# Designing a minibinder for a Knr4/Smi1-like protein, swap by swap

The target is a Knr4/Smi1-like domain-containing protein from Lachnospiraceae.

Target sequence: MKEDIESKLSRFNKSTSEVLFHSEKYGDFDKYINEAISGEGFIGEDNYLLLWEKDEIEELNDAYETQEFLSDIILIGSDGGDMAYGINKNGDYIEVPFIGMDDSEVAVVAANFEELIMFVAKKD

Starting binder sequence: RLEELRRELRELERGLAEAVAVLRAMGLPLGSVEALEEFIRLKKEVVRMIKEEIEEEERRASQ

Computed backbone of the complex, before any changes:
């Protein structure tokens, strides 16, 4: 398990920033965001993962108006293409399209970072 | 260079968000917005370039 995850992360660069997330608007997510990994790269062979820096998250969510279009979700990154990743009120990772963003399009994809990596590695 | 391509992807992430914000402020429907699809296409193109650059660096490292 650990060795399999490490091989999938061979092209992924984890952020070394010590900046913490704090937001009055998104404050219910402070703990989840600060415990989450930021960084970017390929997972496995072909699938990109971009997890935004902590100091980018609030303004990107404000621009997407996440609170207007999604219930109890903060966006945290993307697949470098069509799909955004976020965290819900339970601390689970979700996936949703950027275009046509709506609760009906949200899929819970992982309960933790290791599961997220396995999900991303298996995407088409 | 790989670092430059990663910066371009980050700029496209921000560009998409800004485009969404502008369209919403003008009251334009998001479902008819070819500009947003173009940002998505450009992001995917940059991701392909990033992969090609990584693979080239790996080939040189194996020589």
């Amino acid at each position: 398990m650990k060795e399999d995850i490490e091989s999938k992360l061979s092209r992924f660069n984890k952020s070394t920033s010590e900046v913490l997330f704090h937001s009055e608007k998104y404050g219910d997510f402070d703990k989840y965001i600060n415990e989450a990994i930021s960084g970017e790269g390929f997972i496995g062979e072909d699938n990109y993962l971009l997890l935004w820096e902590k100091d980018e998250i609030e303004e990107l969510n404000d621009a997407y108006e996440t609170q207007e279009f999604l219930s109890d979700i903060i966006l945290i990154g993307s697949d470098g293409g069509d799909m955004a990743y976020g965290i819900n009120k339970n601390g689970d990772y979700i996936e949703v399209p950027f275009i046509g963003m709506d609760d009906s399009e949200v899929a819970v994809v992982a309960a933790n970072f290791e599961e997220l990596i396995m999900f991303v590695a298996k995407k088409d | 260079r790989l670092e430059e391509l990663r910066r371009e992807l980050r700029e496209l992430e921000r560009g998409l968000a800004e485009a969404v914000a502008v369209l919403r402020a003008m009251g334009l429907p998001l479902g008819s917005v070819e500009a947003l699809e173009e940002f998505i296409r450009l992001k995917k193109e940059v991701v392909r370039m990033i992969k090609e650059e990584i693979e080239e660096e790996e080939r040189r490292a194996s020589q």

All structures and outcomes here are computed predictions, not laboratory measurements.

## Variant 1: E13L

To begin simply, what does E13L do to affinity for the target?

Prediction: It reduces it sharply relative to the starting design, which remains the reference, meaning the best design so far.

In the binder's first helix, E13 hydrogen-bonds to the target's W52 and S78 and rests against its L50. Leucine has no side-chain oxygens to accept those bonds, and the variant cannot be placed reliably on the target. Its contacts are therefore unknown, but the loss of a polar anchor is a plausible cause.

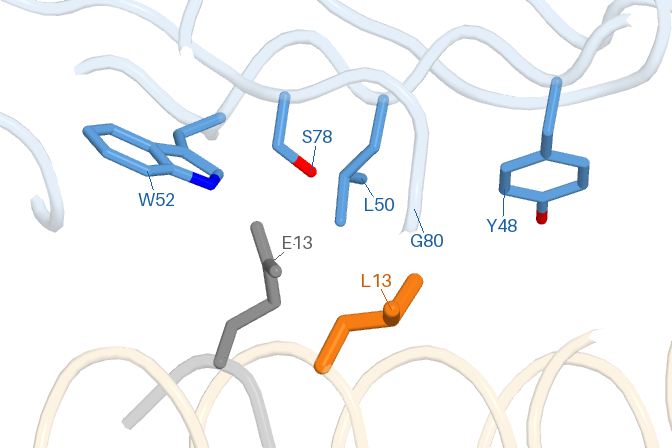
E13L, laid onto the earlier design's pose, with the old side chain in gray, the new one in orange and target residues Y48, L50, W52, S78 and G80 in blue. Only one of the repeated predictions is pictured each time, with dashes for its possible hydrogen bonds; the text goes by what most predictions agree on, which may be fewer bonds.

## Variant 2: I54E

Does I54E improve or worsen binding to the target?

Prediction: It improves it.

I54, in the binder's second helix, lies against the target's R11 and F42. Glutamate keeps the F42 contact and forms a salt bridge with R11, so the gain probably comes from offering that arginine a complementary charge. Elsewhere, binder E58 gives up its own bridge to R11, and binder R24 loses touch with target E65. I54E is carried forward into the reference.

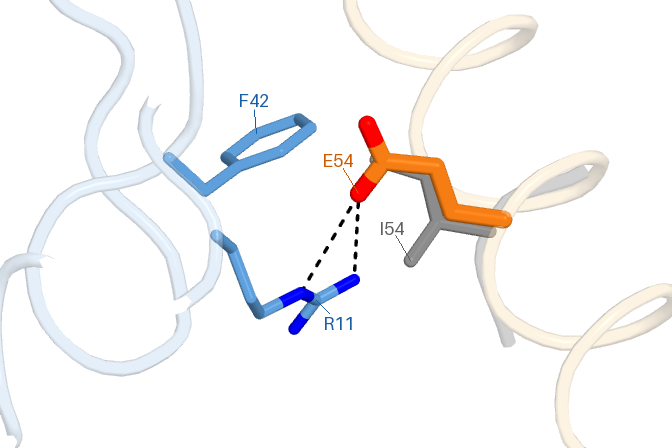
I54E beside target residues R11 and F42.

## Variant 3: I40S

Does the I40S variant bind more tightly than the reference?

Prediction: No, binding is much weaker, and I40 stays.

From the second helix, binder I40 covers the target's loop residues G81 and D82. Serine hydrogen-bonds to D82 but loses that packing. Glycine leaves its backbone open to close approach, and a small hydroxyl group seems a poor substitute for a nonpolar side chain lying across it.

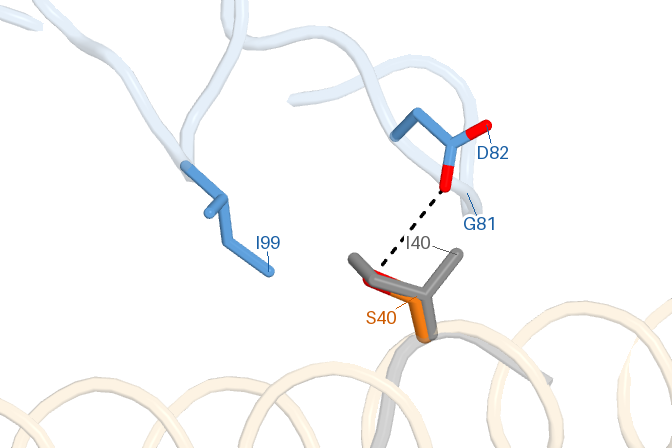
I40S with target residues G81, D82 and I99.

## Variant 4: L16Q

Could L16Q weaken the interaction with the target?

Prediction: That is unlikely; it should strengthen it.

L16, in the binder's first helix, touches target F98. Glutamine exchanges this for a hydrogen bond to target Y64, and its neutral amide may suit the tyrosine's polar edge.

Other contacts change too and could contribute. Binder E13 and L36 settle against target W52 and F98, respectively, and binder R24 regains its salt bridge to target E65. Meanwhile, binder R10 loses its bridges to target E53 and E56, and binder K43 its hydrogen bond to target G81. The reference now carries L16Q+I54E.

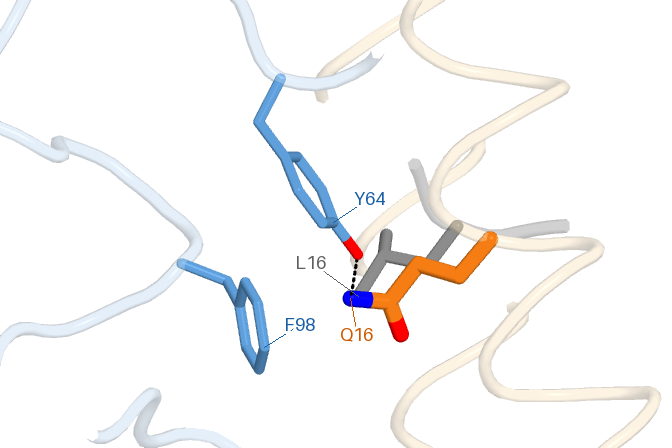
L16Q near the target's Y64 and F98.

## Variant 5: R6P

In which direction does R6P push binding?

Prediction: Steeply downward, so R6 is kept.

Both arginine and proline touch target E40 from this site in the first helix. With proline, however, the binder shifts, and its A21 and L36 part from target A63 and F98. Proline lacks the backbone NH that helices use for hydrogen bonding, so distortion may be responsible, perhaps along with the loss of positive charge near E40.

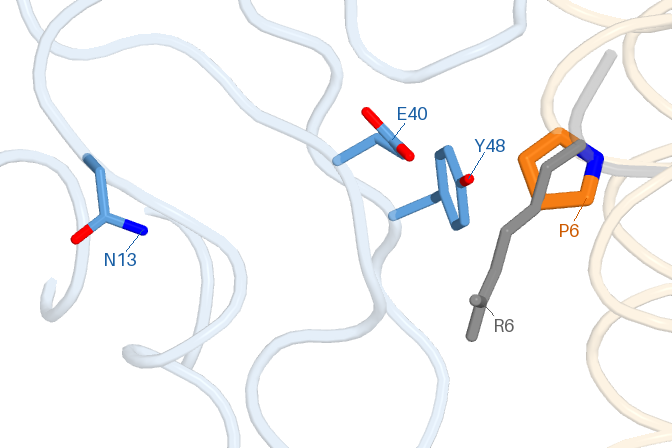
R6P with target residues N13, E40 and Y48.

## Variant 6: I40Q

What does I40Q do to affinity for the target?

Prediction: It reduces it, and the swap is dropped.

In the current reference, binder I40 lies against target G81, D82 and I99. Glutamine still touches D82 and I99 and adds a hydrogen bond to D82, but it leaves G81. The bond from binder Q16 to target Y64 also disappears. As with serine, a new polar contact apparently cannot repay the loss of isoleucine's fit.

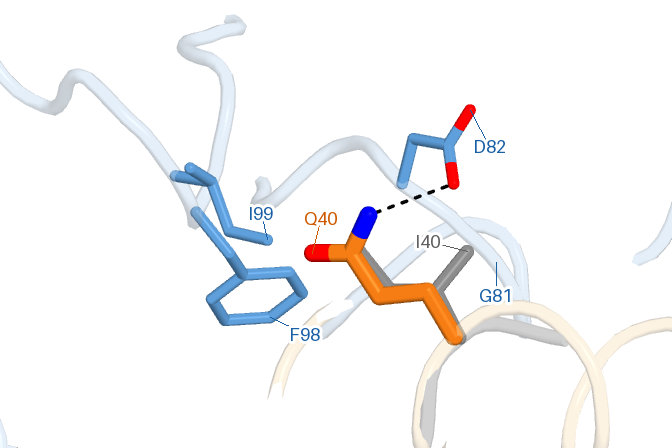
I40Q among target residues G81, D82, F98 and I99.

## Variant 7: V33I

Can you tell whether V33I improves or worsens binding?

Prediction: Neither; it looks neutral, and V33 stays.

Binder V33, in the second helix, only grazes target I99, and isoleucine does the same. At the rim of the interface, an extra carbon probably has little surface to bury.

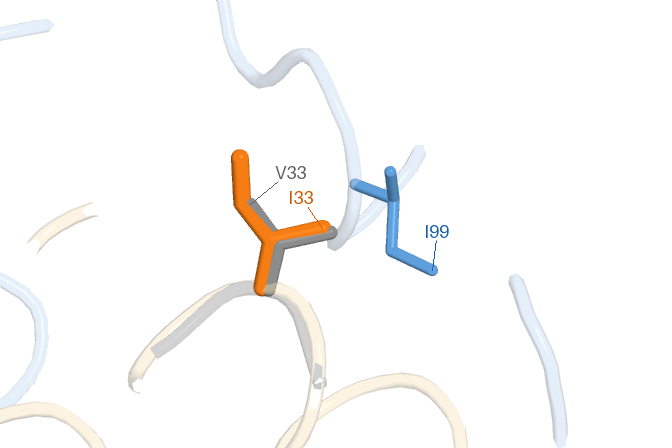
V33I and the target's I99.

## Variant 8: L36K

Does the L36K variant hold the target more tightly than the reference does?

Prediction: No, its hold is far weaker, so L36 remains.

L36, in the binder's second helix, sits on a hydrophobic patch formed by target F98 and I99. Lysine keeps the I99 contact but replaces the packing against F98 with a hydrogen bond to its backbone. Binder Q16 and R24 also lose their hydrogen bonds to target Y64. Drawing a charged group out of water toward this oily patch probably costs more than the new bond returns.

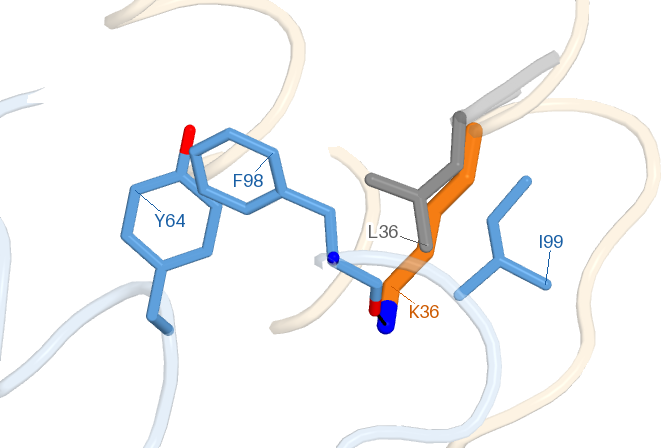
L36K with target residues Y64, F98 and I99.

## Variant 9: K43I

Could K43I weaken the interaction?

Prediction: Yes, it likely weakens it greatly, and the reference stands.

Binder K43 reaches from the second helix to target G80. Isoleucine also touches G80, while farther away binder E13 and L36 stop packing against target W52 and F98. The local contacts do not explain so large a drop, although a branched, uncharged side chain may fit this loop less well than flexible lysine.

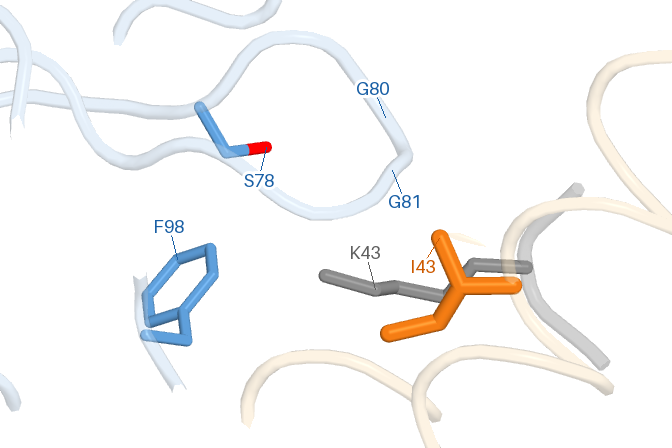
K43I beside the target's S78, G80, G81 and F98.

## Variant 10: K43L

Which way does K43L move binding?

Prediction: Far downward, so K43 stays.

Here leucine replaces the lysine that meets target G80, and no dependable bound arrangement emerges. Unlike isoleucine, leucine is well suited to helices, so helix preference alone is an unlikely explanation for both results. Lysine's charge or its slender reach may be what matters.

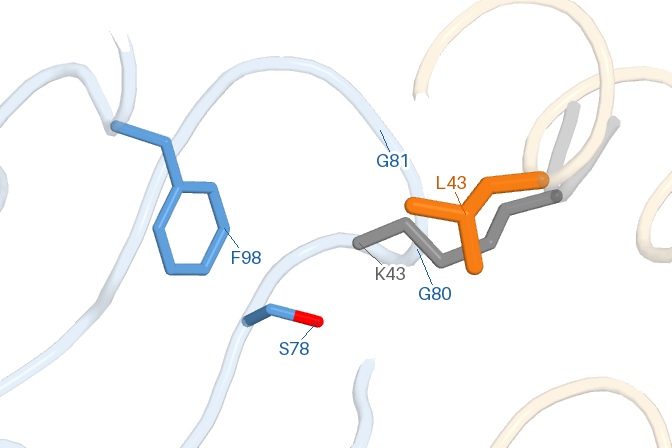
K43L with target residues S78, G80, G81 and F98.

## Variant 11: E55K

What happens to affinity with E55K?

Prediction: It is left about the same, and the swap is not adopted.

Neither glutamate nor lysine makes a lasting contact with the target from this position in the second helix. That probably explains why even a charge reversal matters so little, right next to the binder's salt-bridging E54.

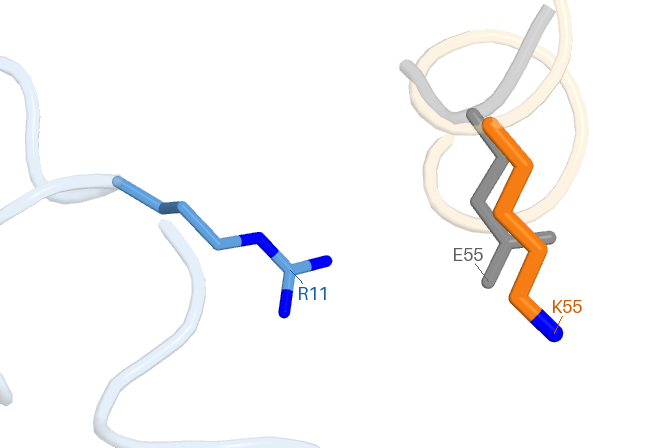
E55K shown with target R11.

## Variant 12: R6Y

Is binding better or worse with R6Y?

Prediction: It is worse, so R6 remains.

Tyrosine preserves arginine's contact with target E40 and also reaches target R11. Binder R10 gains contacts with target L50 and E56, but binder E54 comes away from target F42. These changes give no clear cause. Tyrosine, like proline, removes a positive charge near acidic E40, which may matter even without a salt bridge.

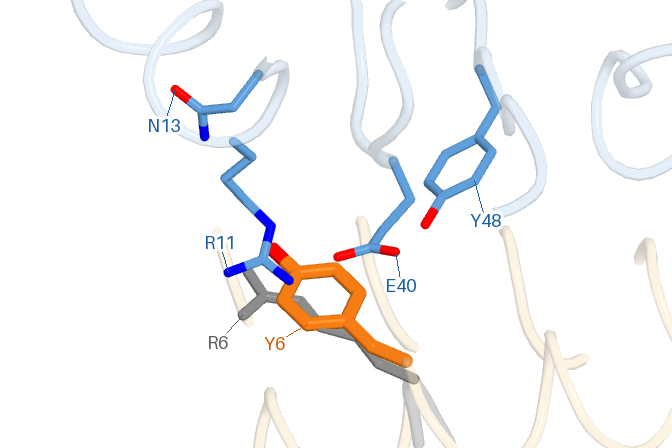
R6Y among target residues R11, N13, E40 and Y48.

## Variant 13: R14N

Is the R14N variant a tighter binder than the reference?

Prediction: No, binding is essentially unchanged, and R14 is retained.

R14, in the binder's first helix, forms salt bridges with target E56 and E59. The shorter, neutral asparagine gives these up and merely brushes target E56 and L60. Ion pairs must compete with water, and these particular ones appear to add little net benefit.

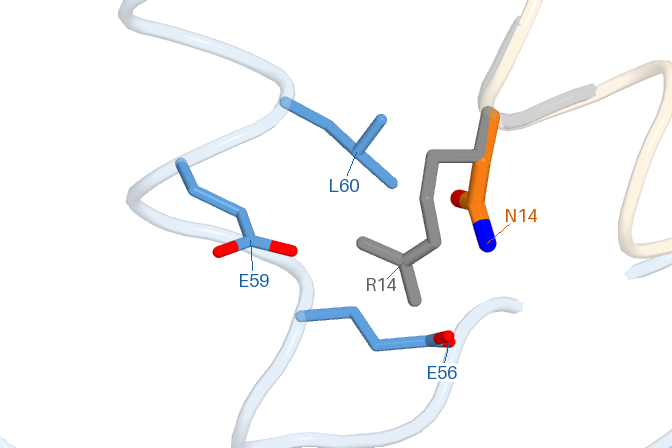
R14N near the target's E56, E59 and L60.

## Variant 14: I40H

Might I40H weaken the interaction with the target?

Prediction: Yes, it likely weakens it severely, and I40 stays.

Histidine, like isoleucine, touches target D82 and I99. It also hydrogen-bonds to D82 and to the backbone of target G81, but no longer packs against G81. Binder L36 loses target F98 as well. Serine, glutamine and histidine all gain a bond to D82 while giving up the G81 packing, which suggests that nonpolar fit counts for more here.

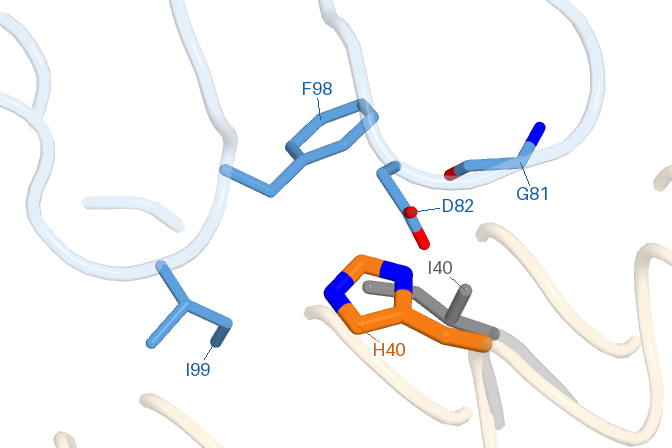
I40H with target residues G81, D82, F98 and I99.

## Variant 15: A17I

In which direction does A17I shift binding?

Prediction: Strongly downward, so A17 is kept.

Binder A17, in the first helix, sets its methyl group against target Y64. Isoleucine extends to target W52, L60 and A63 as well, but binder Q16 loses its hydrogen bond to Y64 and binder L36 parts from target F98. The added bulk probably crowds a close-fitting spot and disturbs its neighbors.

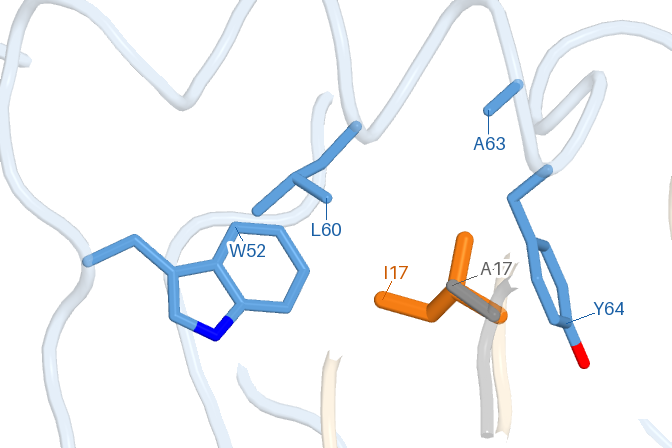
A17I among the target's W52, L60, A63 and Y64.

## Variant 16: E13T

How does E13T affect affinity for the target?

Prediction: It reduces it greatly, and E13 remains.

Threonine still touches target W52, but glutamate's hydrogen bonds to target W52 and S78 are gone. Binder R24 also lets go of target Y64 and F69, and binder R6 comes close to the like-charged target R11. Although polar, threonine seems to lack the reach and charge that this site calls for.

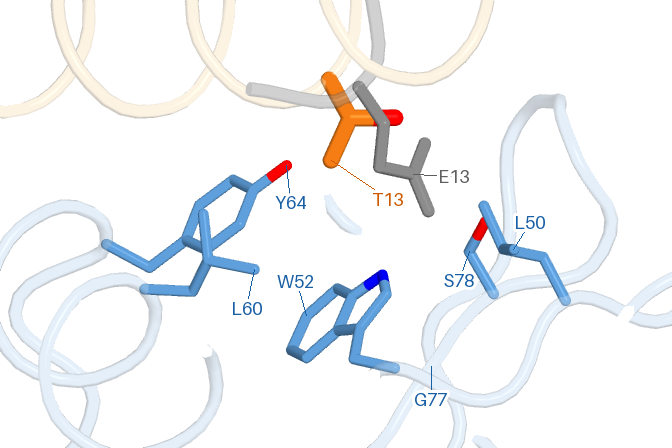
E13T with target residues including L50, W52, Y64 and S78.

## Variant 17: Q16E

Does Q16E help or hurt binding?

Prediction: It hurts it badly, so Q16 stays.

Glutamate keeps glutamine's hydrogen bond to target Y64 and also packs against that residue, while binder R24 loses its bond to the Y64 backbone. The two side chains are nearly the same shape, making charge the likely difference. A carboxylate is costly to strip of water near aromatic rings, and it may repel binder E13, a helical turn away.

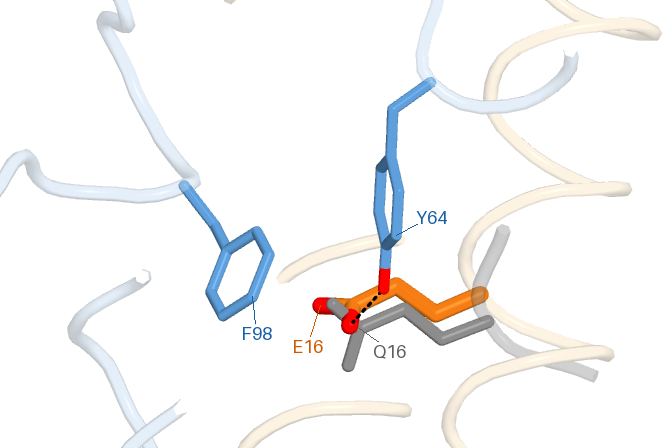
Q16E beside target residues Y64 and F98.

## Variant 18: A17M

Does the A17M variant bind more tightly than the reference?

Prediction: No, binding is weaker, and A17 remains.

Where alanine meets only target Y64, methionine also reaches target W52, L60 and F98. Binder Q16 and R24, however, lose their hydrogen bonds to Y64. Crowding is again a reasonable inference, and methionine's flexibility may explain why the penalty is milder than with isoleucine.

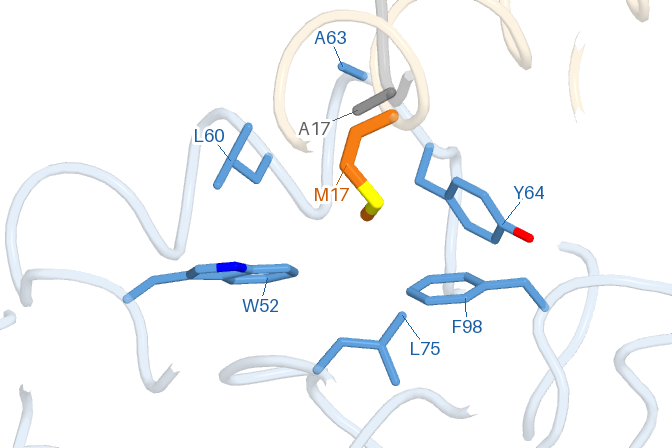
A17M with target residues including W52, L60, Y64 and F98.

## Variant 19: E13N

Could E13N loosen the binder's hold on the target?

Prediction: Yes, it likely loosens it drastically, and E13 is kept.

Asparagine can form hydrogen bonds, but it is neutral and shorter than the glutamate that reaches target W52 and S78. The modelled placement is too uncertain for its contacts to be read. Together with leucine and threonine, it points to a need for glutamate's length, its charge or both.

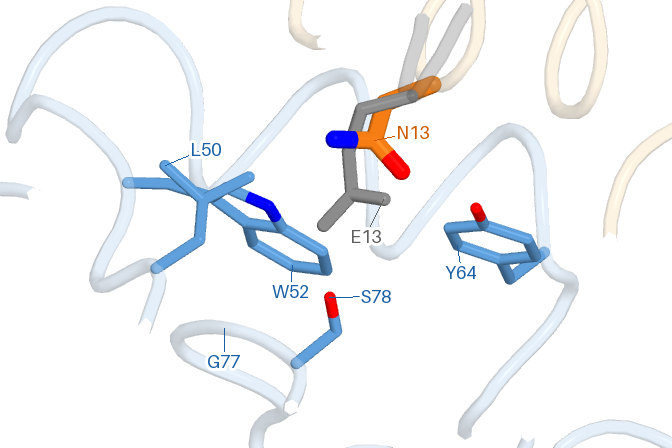
E13N with the target's L50, W52, Y64, G77 and S78.

## The resulting design: L16Q+I54E

The best design carries L16Q+I54E. It is predicted to bind far better than the starting design, and its interface is modelled with confidence.

Final binder sequence: RLEELRRELRELERGQAEAVAVLRAMGLPLGSVEALEEFIRLKKEVVRMIKEEEEEEERRASQ

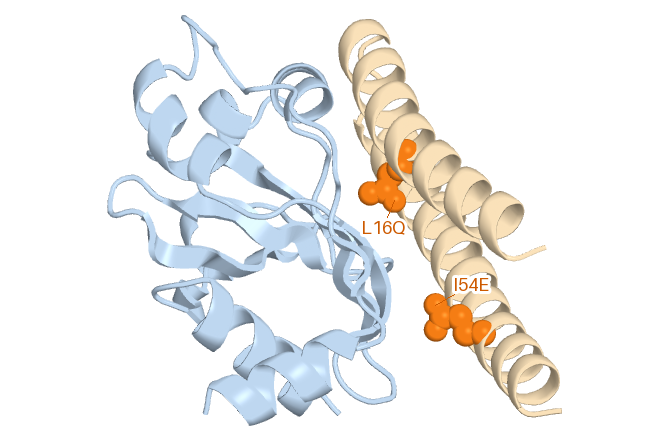
The whole final complex, with the target in pale blue, the binder in pale orange and the L16Q+I54E side chains as orange spheres.

## What this target wants from a binder

On the binder's first helix, the predictions favor glutamate at 13, hydrogen-bonded to target W52 and S78. Beside target Y64, they favor a neutral amide at 16 and a small alanine at 17. Arginine is preferred to proline or tyrosine at 6, near target E40.

On the second helix, they favor nonpolar leucine at 36 against target F98 and I99, and isoleucine at 40 across target G81, D82 and I99. Lysine is preferred at 43, by target G80, and glutamate at 54, paired with target R11. Binder L9, V47 and I50 cover the target surface formed by F42, Y48 and L50, although no swap tests their importance. Positions 33 and 55 tolerate the swaps tried, as does 14 despite its salt bridges.

The predictions argue against shorter or uncharged residues at 13, negative charge at 16, bulk at 17, lysine at 36, polar residues at 40 and branched hydrophobic ones at 43. They favor matching each site's size and charge over simply adding contacts.